# A minibinder against a PhnB-like protein

A proline sits in a loop of the target, a PhnB-like domain-containing protein from Rhodocyclales. Its nonpolar ring lies beside a leucine, near strands carrying hydrophobic and aromatic side chains and a short helix carrying charged ones.

Target sequence: MKVLTYLSFPGNCADALKFYESAIGARIKTLVPVKGSPLEKDLPPAMRDKVLHAEFEIGTDTLMASDALGEGAAPAMSGFSVTLNTDTPKEAERLFAALAMGGKITMPLAETYWAHRFGMLVDRYGMPWMFNCAKPMA

Starting binder, 86 residues: GRTVGAAYYPRRRDAERSIERVRRRIKEAFRARGEEISDEEIEIEVVPYKRDPNAAFIAVRIPKRRLSKENIRDVVNVLKMVAASQ

Structure prediction before any mutation:
């Protein structure tokens, strides 16, 4: 059994994935637009650059994504966080600052009793993130 | 009818193998809302991807009389479920 995350974007999936590529080193593995797909003829021409299907990697983990196509709205991204566990405080600081650009910090990145760094943000695409750089176990 | 959803398959054979599962799941989703849709109303086509001949789409078409936000949503969600199962 394997768990995979599937993310729905309201029409800006391609831009979000490029942002994750630059901000946190995500790797876009597959990006299939509406253009050239069987949906193209039944959607407005403005939709041709929207993402029908995408796969991307963060570290060794694969995520899937797409744009909401048609009249159904993409649900808001809420009730979960994508958690980045980093090996060093400097890595957490760098990635947190990059993802926070244009977004909202919901818990400032700081030391806690369990972590060298812990923080939370919602990025400019509405993605909720959590950062954890754990202290060594005693 | 109208194409209301498509799913991408990196390997055409996997698309072909999925046709009857997709049909069954669509019927189940409609029934969960108390709505019936017949096998004949669910048109499923394997469409080769021009950018990669080894890849294909499953395209799902339903009659124009069956178009509704709920029916379109159910087809799309079934196709996302199939994509997540690859």
């Amino acid at each position: 059994m394997k768990v995979l995350t599937y993310l729905s974007f309201p029409g800006n999936c391609a831009d979000a994935l490029k942002f994750y590529e630059s901000a946190i080193g995500a790797r876009i593995k597959t990006l299939v637009p509406v253009k050239g797909s069987p949906l193209e003829k039944d959607l407005p021409p403005a939709m041709r650059d929207k993402v029908l299907h995408a796969e991307f990697e963060i570290g060794t983990d694969t995520l899937m994504a797409s744009d909401a196509l048609g009249e159904g709205a993409a649900p808001a991204m809420s009730g979960f966080s994508v958690t980045l566990n980093t090996d060093t405080p400097k890595e957490a600081e760098r990635l947190f600052a990059a993802l926070a650009m244009g977004g909202k910090i919901t818990m400032p990145l700081a030391e806690t009793y369990w972590a060298h760094r812990f923080g939370m943000l919602v990025d400019r695409y509405g993605m909720p993130w959590m950062f954890n750089c754990a202290k060594p176990m005693a | 009818g109208r194409t209301v959803g498509a799913a991408y398959y990196p390997r055409r054979r996997d698309a072909e193998r999925s046709i009857e599962r997709v049909r069954r799941r669509i019927k189940e989703a409609f029934r969960a809302r108390g709505e019936e849709i017949s096998d004949e109303e669910i048109e499923i086509e394997v469409v080769p991807y021009k950018r990669d001949p080894n890849a294909a789409f499953i395209a799902v078409r339903i009659p124009k009389r069956r178009l509704s936000k709920e029916n379109i949503r159910d087809v799309v969600n079934v196709l996302k479920m199939v994509a997540a199962s690859q």

The binder's Thr3, Ala6, Val47, Phe57 and Ala59 gather around this proline, the target's Pro38. Nothing here has been tested at the bench: structures and effects on binding alike are computed. Every change is to the binder, and each mutant is compared with the baseline, the best design up to that point.

## Leucine in place of Ala6, valine in place of Tyr49

Following these changes, the complex shows greatly impaired predicted binding. Ala6, on the binder's first strand, rests against the target's Pro38 and Leu39, while Tyr49 reaches from a loop to the target's Val32. The mutant cannot be placed reliably on the target. Leucine may crowd a space suited to a methyl group, or valine may be too short to replace a ring.

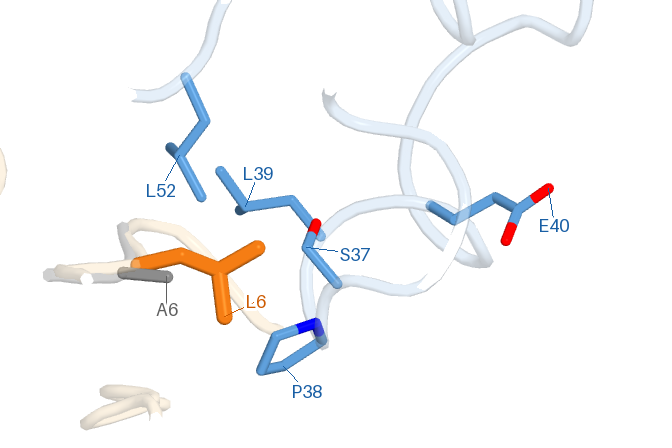
Leucine in place of Ala6, laid onto the earlier pose near the target's Pro38 and Leu39, with the old side chain gray, the new orange and target residues blue. Only one of the repeated predictions is pictured each time, with dashes for its possible hydrogen bonds; the description keeps to bonds found in a majority of the models.

## Proline in place of Arg2, glutamate in place of Arg25, isoleucine in place of Ala84

If the binder acquires these changes, the complex is expected to be more stable. Ala84, on the second helix, only grazes the target's Leu4 and Met64; isoleucine settles against the target's Tyr6 and Met64. Pro2 loosens contact with the target's Asp42, and position 25 stays off the interface. Added hydrophobic packing is a plausible, though not isolated, cause. This mutant becomes the baseline.

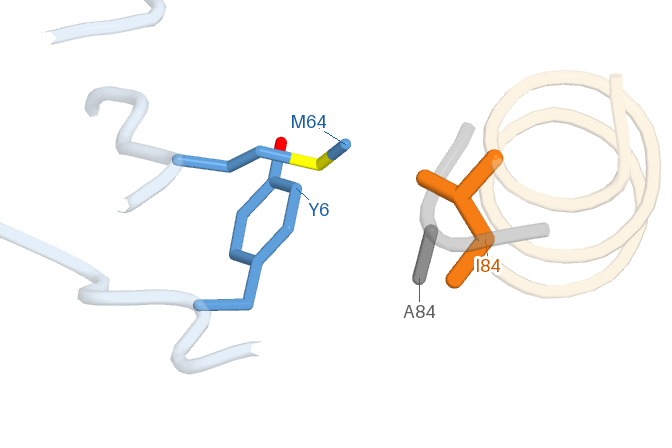
Isoleucine in place of Ala84, with the target's Tyr6 and Met64.

## Leucine in place of Ala6, arginine in place of Lys69, methionine in place of Ile84

This combination is predicted to be strongly affinity-reducing. It alters Ile84's packing and the salt bridge from the binder's Lys69 to the target's Glu71, and no dependable pose emerges. Leu6 is common to both mutants that lose their pose, which suggests crowding beside the target's proline.

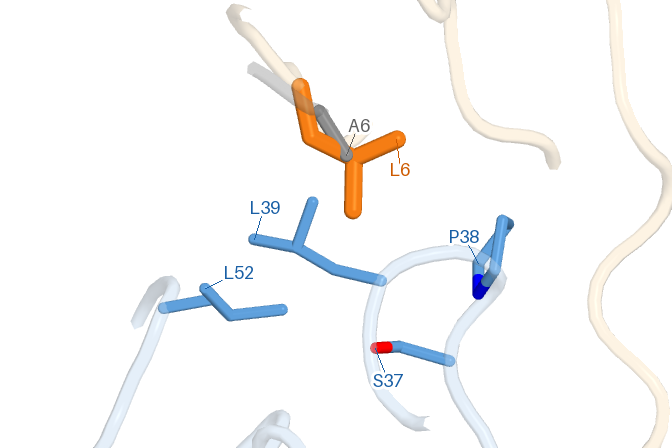
Leucine in place of Ala6, with the target's Ser37, Pro38, Leu39 and Leu52.

## Phenylalanine in place of Tyr49, glutamine in place of Arg51

The computed effect of these loop changes is detrimental. Phe49 still meets the target's Val32, and Gln51 gives up only a faint touch on the target's Pro33. Farther off, the binder's Ile84 leaves the target's Met64. The local contacts do little to explain the decline.

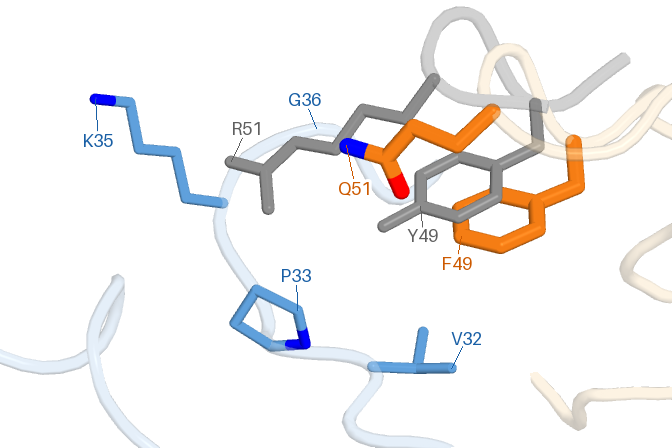
Phenylalanine in place of Tyr49 and glutamine in place of Arg51, near the target's Val32 and Pro33.

## Leucine in place of Ala59, isoleucine in place of Lys69

In this binder, the pair sharply reduces predicted binding. Leu59, on the third strand, still touches the target's Pro38, but the binder's Ala6 no longer does, and its Thr3 loses a backbone hydrogen bond to the target's Asp42. Ile69 abandons the target's Glu71, and Ile84 the target's Met64. The bulkier leucine may be wedging the surfaces apart.

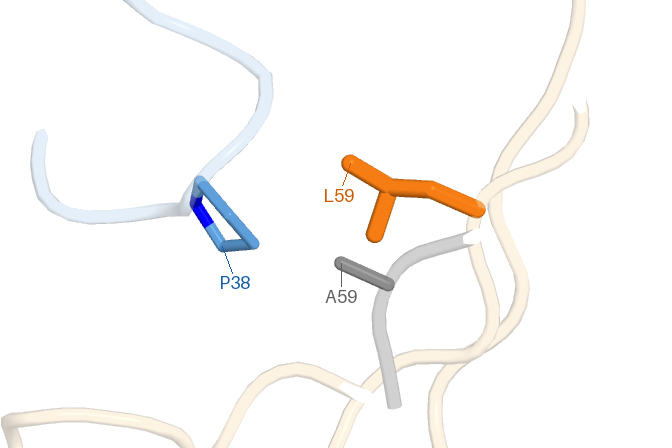
Leucine in place of Ala59, with the target's Pro38.

## Arginine in place of Tyr8, tyrosine in place of Lys69

With these changes, the modelled complex shows impaired binding. Tyr8, on the first strand, covers the target's Thr30, Val32 and His53; arginine keeps only Val32, and the binder's Phe57 slips off the target's Leu52. Tyr69 trades the salt bridge for a hydrogen bond to the backbone of the target's Glu71 and also meets its Gly72. A flexible, charged chain probably covers the target's strands less well than a ring.

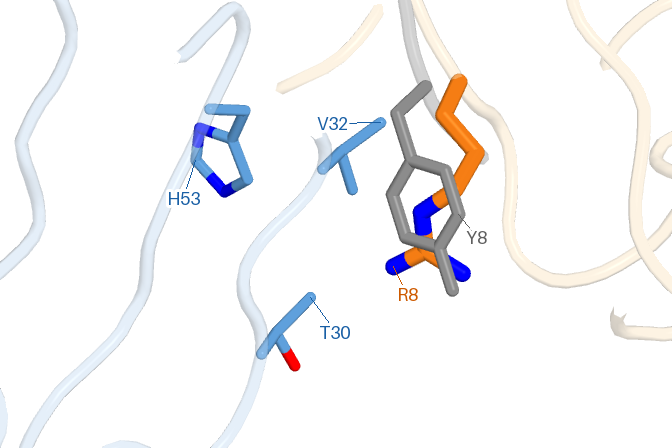
Arginine in place of Tyr8, with the target's Thr30, Val32 and His53.

## Glutamate in place of Arg66, arginine in place of Lys69

Given both changes, the complex is expected to gain stability. Loop position 66 has no lasting target contact either way, and Arg69 leans on the target's Glu71 without the salt bridge, which therefore seems dispensable. The binder's Pro2 and Thr3 gain packing on the target's Asp42 and Leu39, respectively, although its Arg51 nears the like-charged target Lys35. The source of the gain is unclear. Both changes join the baseline.

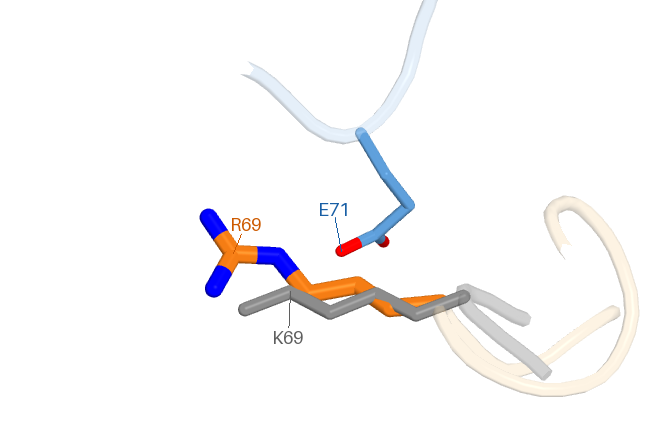
Arginine in place of Lys69, with the target's Glu71.

## Isoleucine in place of Gly5, methionine in place of Lys80

For the modelled complex, this mutant is strongly affinity-reducing. Gly5, on the first strand, skims the target's Leu39, and Lys80, on the second helix, lies against the target's Tyr6. The mutant finds no credible binding position. Isoleucine may lack room, or lysine's charged tip may matter.

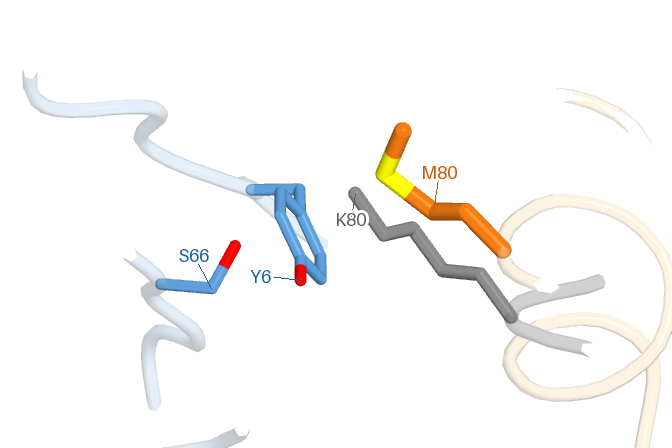
Methionine in place of Lys80, with the target's Tyr6 and Ser66.

## Arginine in place of Pro2, lysine in place of Arg51

The predicted effect on binding is about neutral. Arg2 contacts the target's Asp42 as proline does, and Lys51 no longer sits near the target's Lys35. These loop positions appear tolerant of such changes, and the baseline stands.

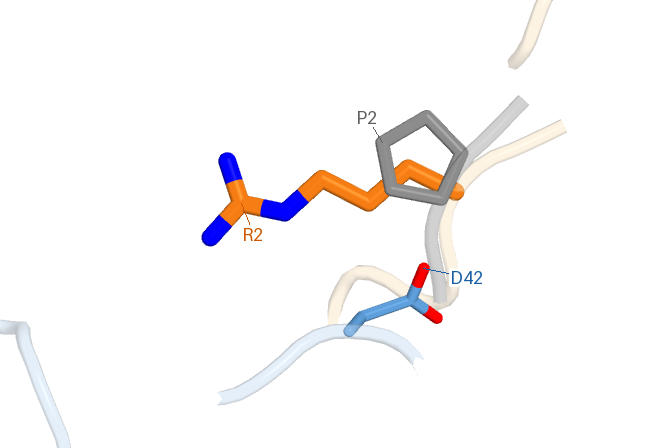
Arginine in place of Pro2, with the target's Asp42.

## Leucine in place of Phe57, phenylalanine in place of Arg61, glutamine in place of Glu70

Together, these changes greatly reduce computed binding. Phe57, on the third strand, spans the target's Val32, Ser37, Pro38 and Leu52, whereas Arg61 and Glu70 have no persistent target partner. With no trustworthy pose to inspect, the lost aromatic ring is the likeliest explanation.

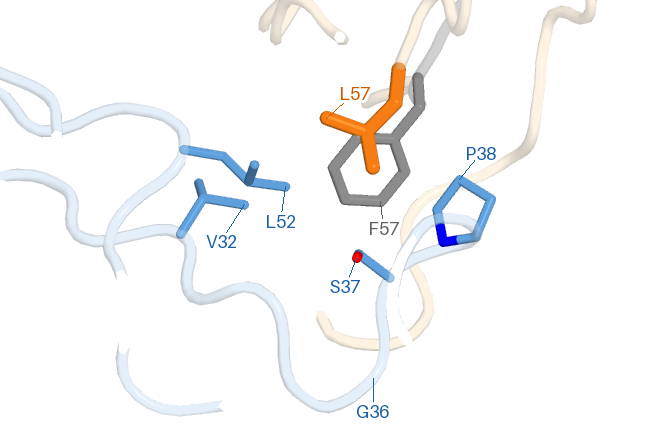
Leucine in place of Phe57, with the target's Val32, Ser37, Pro38 and Leu52.

## Tyrosine in place of Phe57, valine in place of Ile84

After these conservative changes, predicted binding is greatly impaired. Tyr57 keeps the phenylalanine's partners, and Val84 still meets the target's Tyr6 and Met64. The contacts do not explain the loss; a hydroxyl may be costly in a largely nonpolar hollow, or valine may fill its space less completely.

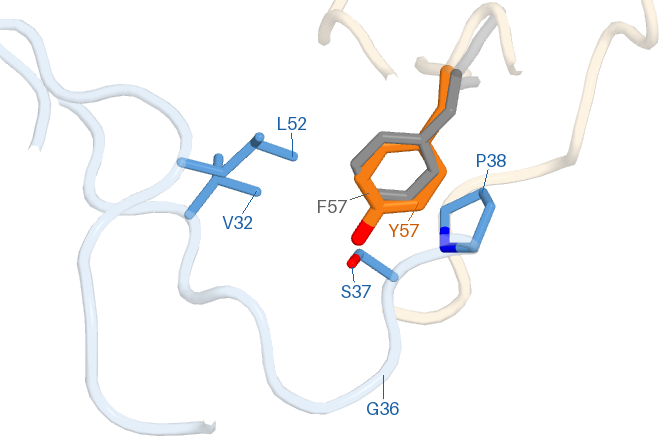
Tyrosine in place of Phe57, with the target's Val32, Ser37, Pro38 and Leu52.

## Asparagine in place of Arg69, valine in place of Arg73

With this pair on the second helix, the complex is expected to be about as stable as before. Asn69 releases the target's Glu71, while Val73 packs against it where arginine only brushed it. One contact may compensate for the other, and neither positive charge seems essential here. The baseline is retained.

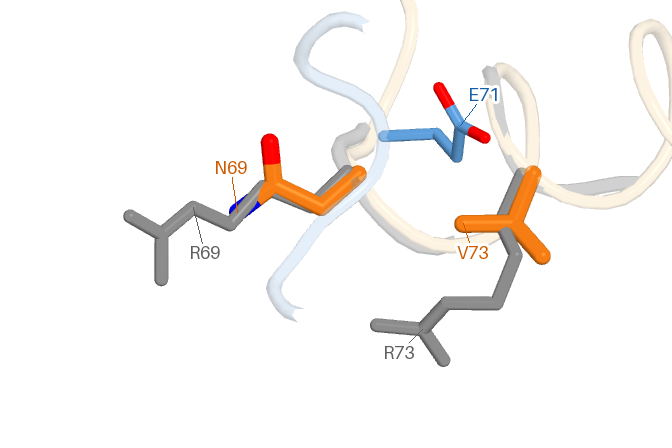
Asparagine in place of Arg69 and valine in place of Arg73, with the target's Glu71.

## Methionine in place of Phe57, tyrosine in place of Arg61

This mutant is predicted to lower affinity substantially. Met57 keeps the target's Val32, Ser37 and Pro38 but misses its Leu52, and Tyr61 merely grazes the target's Pro38 and Lys41. New hydrogen bonds from the binder's Thr3 do not make up the difference. A slender chain probably fills the hollow less well than a flat ring.

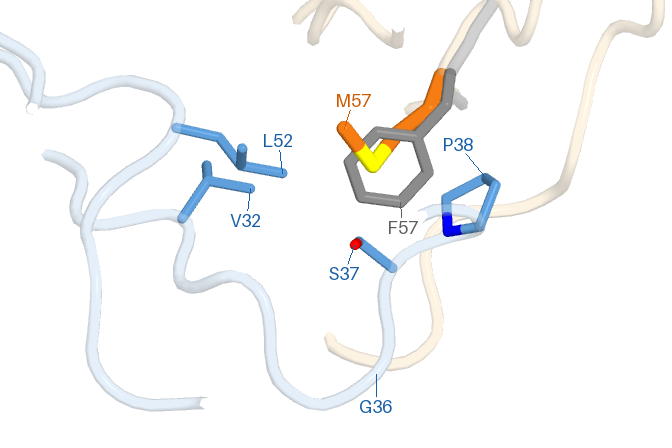
Methionine in place of Phe57, with the target's Val32, Ser37, Pro38 and Leu52.

## Aspartate in place of Thr3, leucine in place of Ile84

The modelled effect is highly detrimental. Thr3, in the binder's opening loop, touches the target's Leu39 and hydrogen-bonds to its Asp42. Aspartate keeps the backbone hydrogen bond and gains a salt bridge to the target's Lys41, but loses Leu39 and brings negative charge close to Asp42. Leu84 retains isoleucine's partners. Repulsion and lost packing may outweigh the new ion pair.

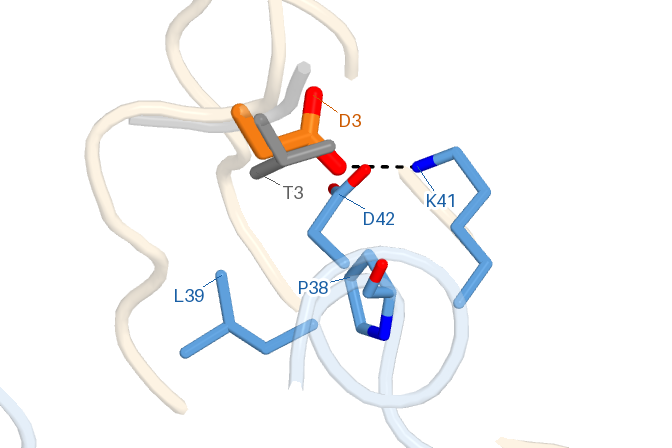
Aspartate in place of Thr3, with the target's Leu39, Lys41 and Asp42.

## Leucine in place of Ile72, arginine in place of Asn77

In this binder, the two changes boost predicted binding. Neither position holds a target contact, before or after. Their neighbor Arg73 now packs against the target's Glu71 and hydrogen-bonds to its backbone, while the binder's Thr3 gains the target's Pro38 and loses one hydrogen bond to its Asp42. Leucine and arginine both favor helices, so a steadier second helix may be responsible. This mutant becomes the baseline.

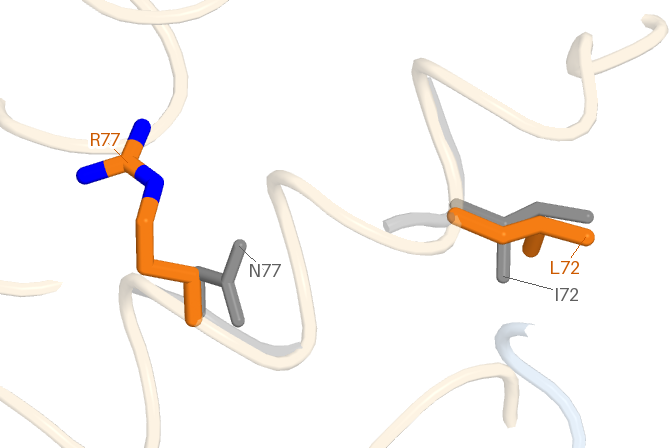
Leucine in place of Ile72 and arginine in place of Asn77, with no target residue near enough to draw.

## Glycine in place of Phe57, glutamine in place of Arg73

Following these changes, computed binding is severely impaired, and the binder's placement becomes uncertain. Glycine removes the side chain lying between the target's Val32, Pro38 and Leu52, and glutamine replaces the arginine holding its Glu71. Since Val73 is tolerated in an earlier mutant, the missing ring is the stronger suspect.

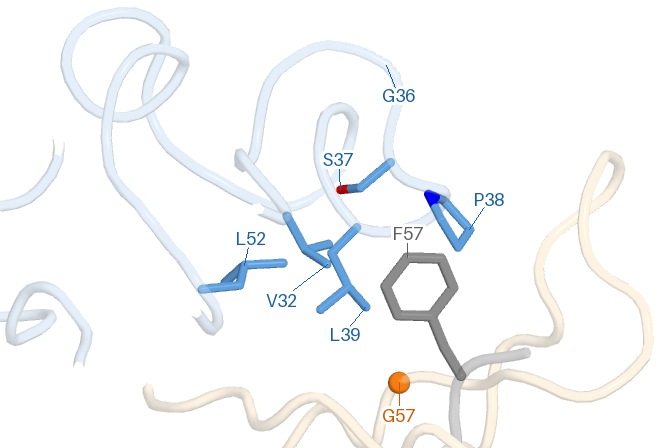
Glycine in place of Phe57, with the target's Val32, Pro38 and Leu52.

## Tryptophan in place of Tyr8, glutamine in place of Phe57

Should the binder acquire both, the complex is expected to be far less stable. Both original rings contact the target's Val32, and replacing them leaves no convincing pose. Tryptophan may be too broad for its site, and glutamine too polar for the hollow.

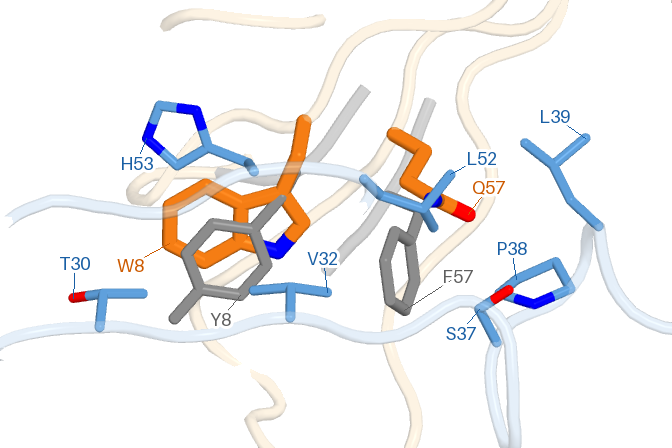
Tryptophan in place of Tyr8 and glutamine in place of Phe57, with the target's Thr30, Val32, Pro38, Leu52 and His53.

## Serine in place of Gly5, proline in place of Ala6

These changes are predicted to be strongly affinity-reducing. Ser5 makes only glancing contacts, and Pro6 adds the target's Leu52 to its Pro38 and Leu39. However, the binder's Thr3, Tyr8 and Ile84 lose the target's Pro38, Thr30 and Met64, respectively. Proline lacks a backbone NH and may distort the strand, shifting the wider interface.

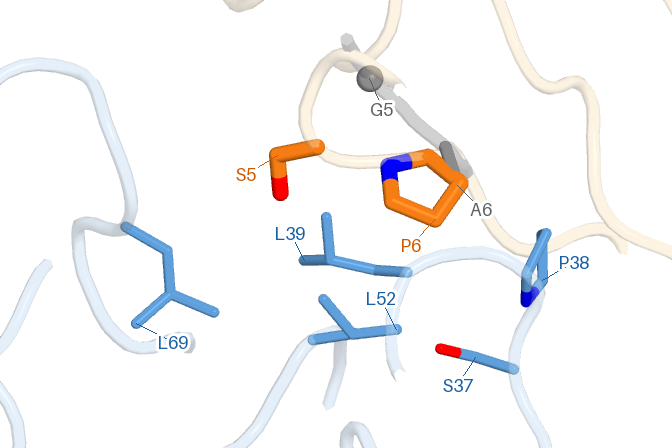
Serine in place of Gly5 and proline in place of Ala6, with the target's Pro38, Leu39 and Leu52.

## What the target asks of a binder

The best design is the baseline that gained Leu72 and Arg77, and it also carries Pro2, Glu25, Glu66, Arg69 and Ile84. Its interface is confidently modelled, and its predicted binding is far better than the starting binder's.

Final binder: GPTVGAAYYPRRRDAERSIERVRREIKEAFRARGEEISDEEIEIEVVPYKRDPNAAFIAVRIPKRELSRENLRDVVRVLKMVAISQ

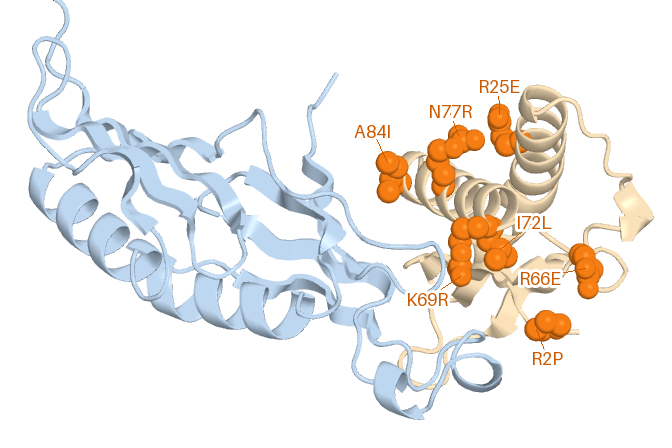
The whole final complex, with the target pale blue, the binder pale orange and side chains that differ from the start as orange spheres.

Because every mutant combines changes, preferences at single positions remain inferences. The predictions favor a close, mostly nonpolar fit around the target's Pro38: phenylalanine at binder position 57, small residues at 5, 6 and 59, and Val47 alongside. They favor tyrosines at 8 and 49 over the target's Val32, and an uncharged Thr3 whose backbone bonds to the target's Asp42.

On the binder's second helix, they favor Ile84 against the target's Tyr6 and Met64, and Lys80 against the target's Tyr6 and hydrogen-bonded to its Ser66. Arg73 and Val76 meet the target's Glu71, where a salt bridge appears optional. The predictions disfavor added bulk beside the target's proline, a proline at binder position 6, an acid facing the target's Asp42, and every tested replacement for the binder's Phe57.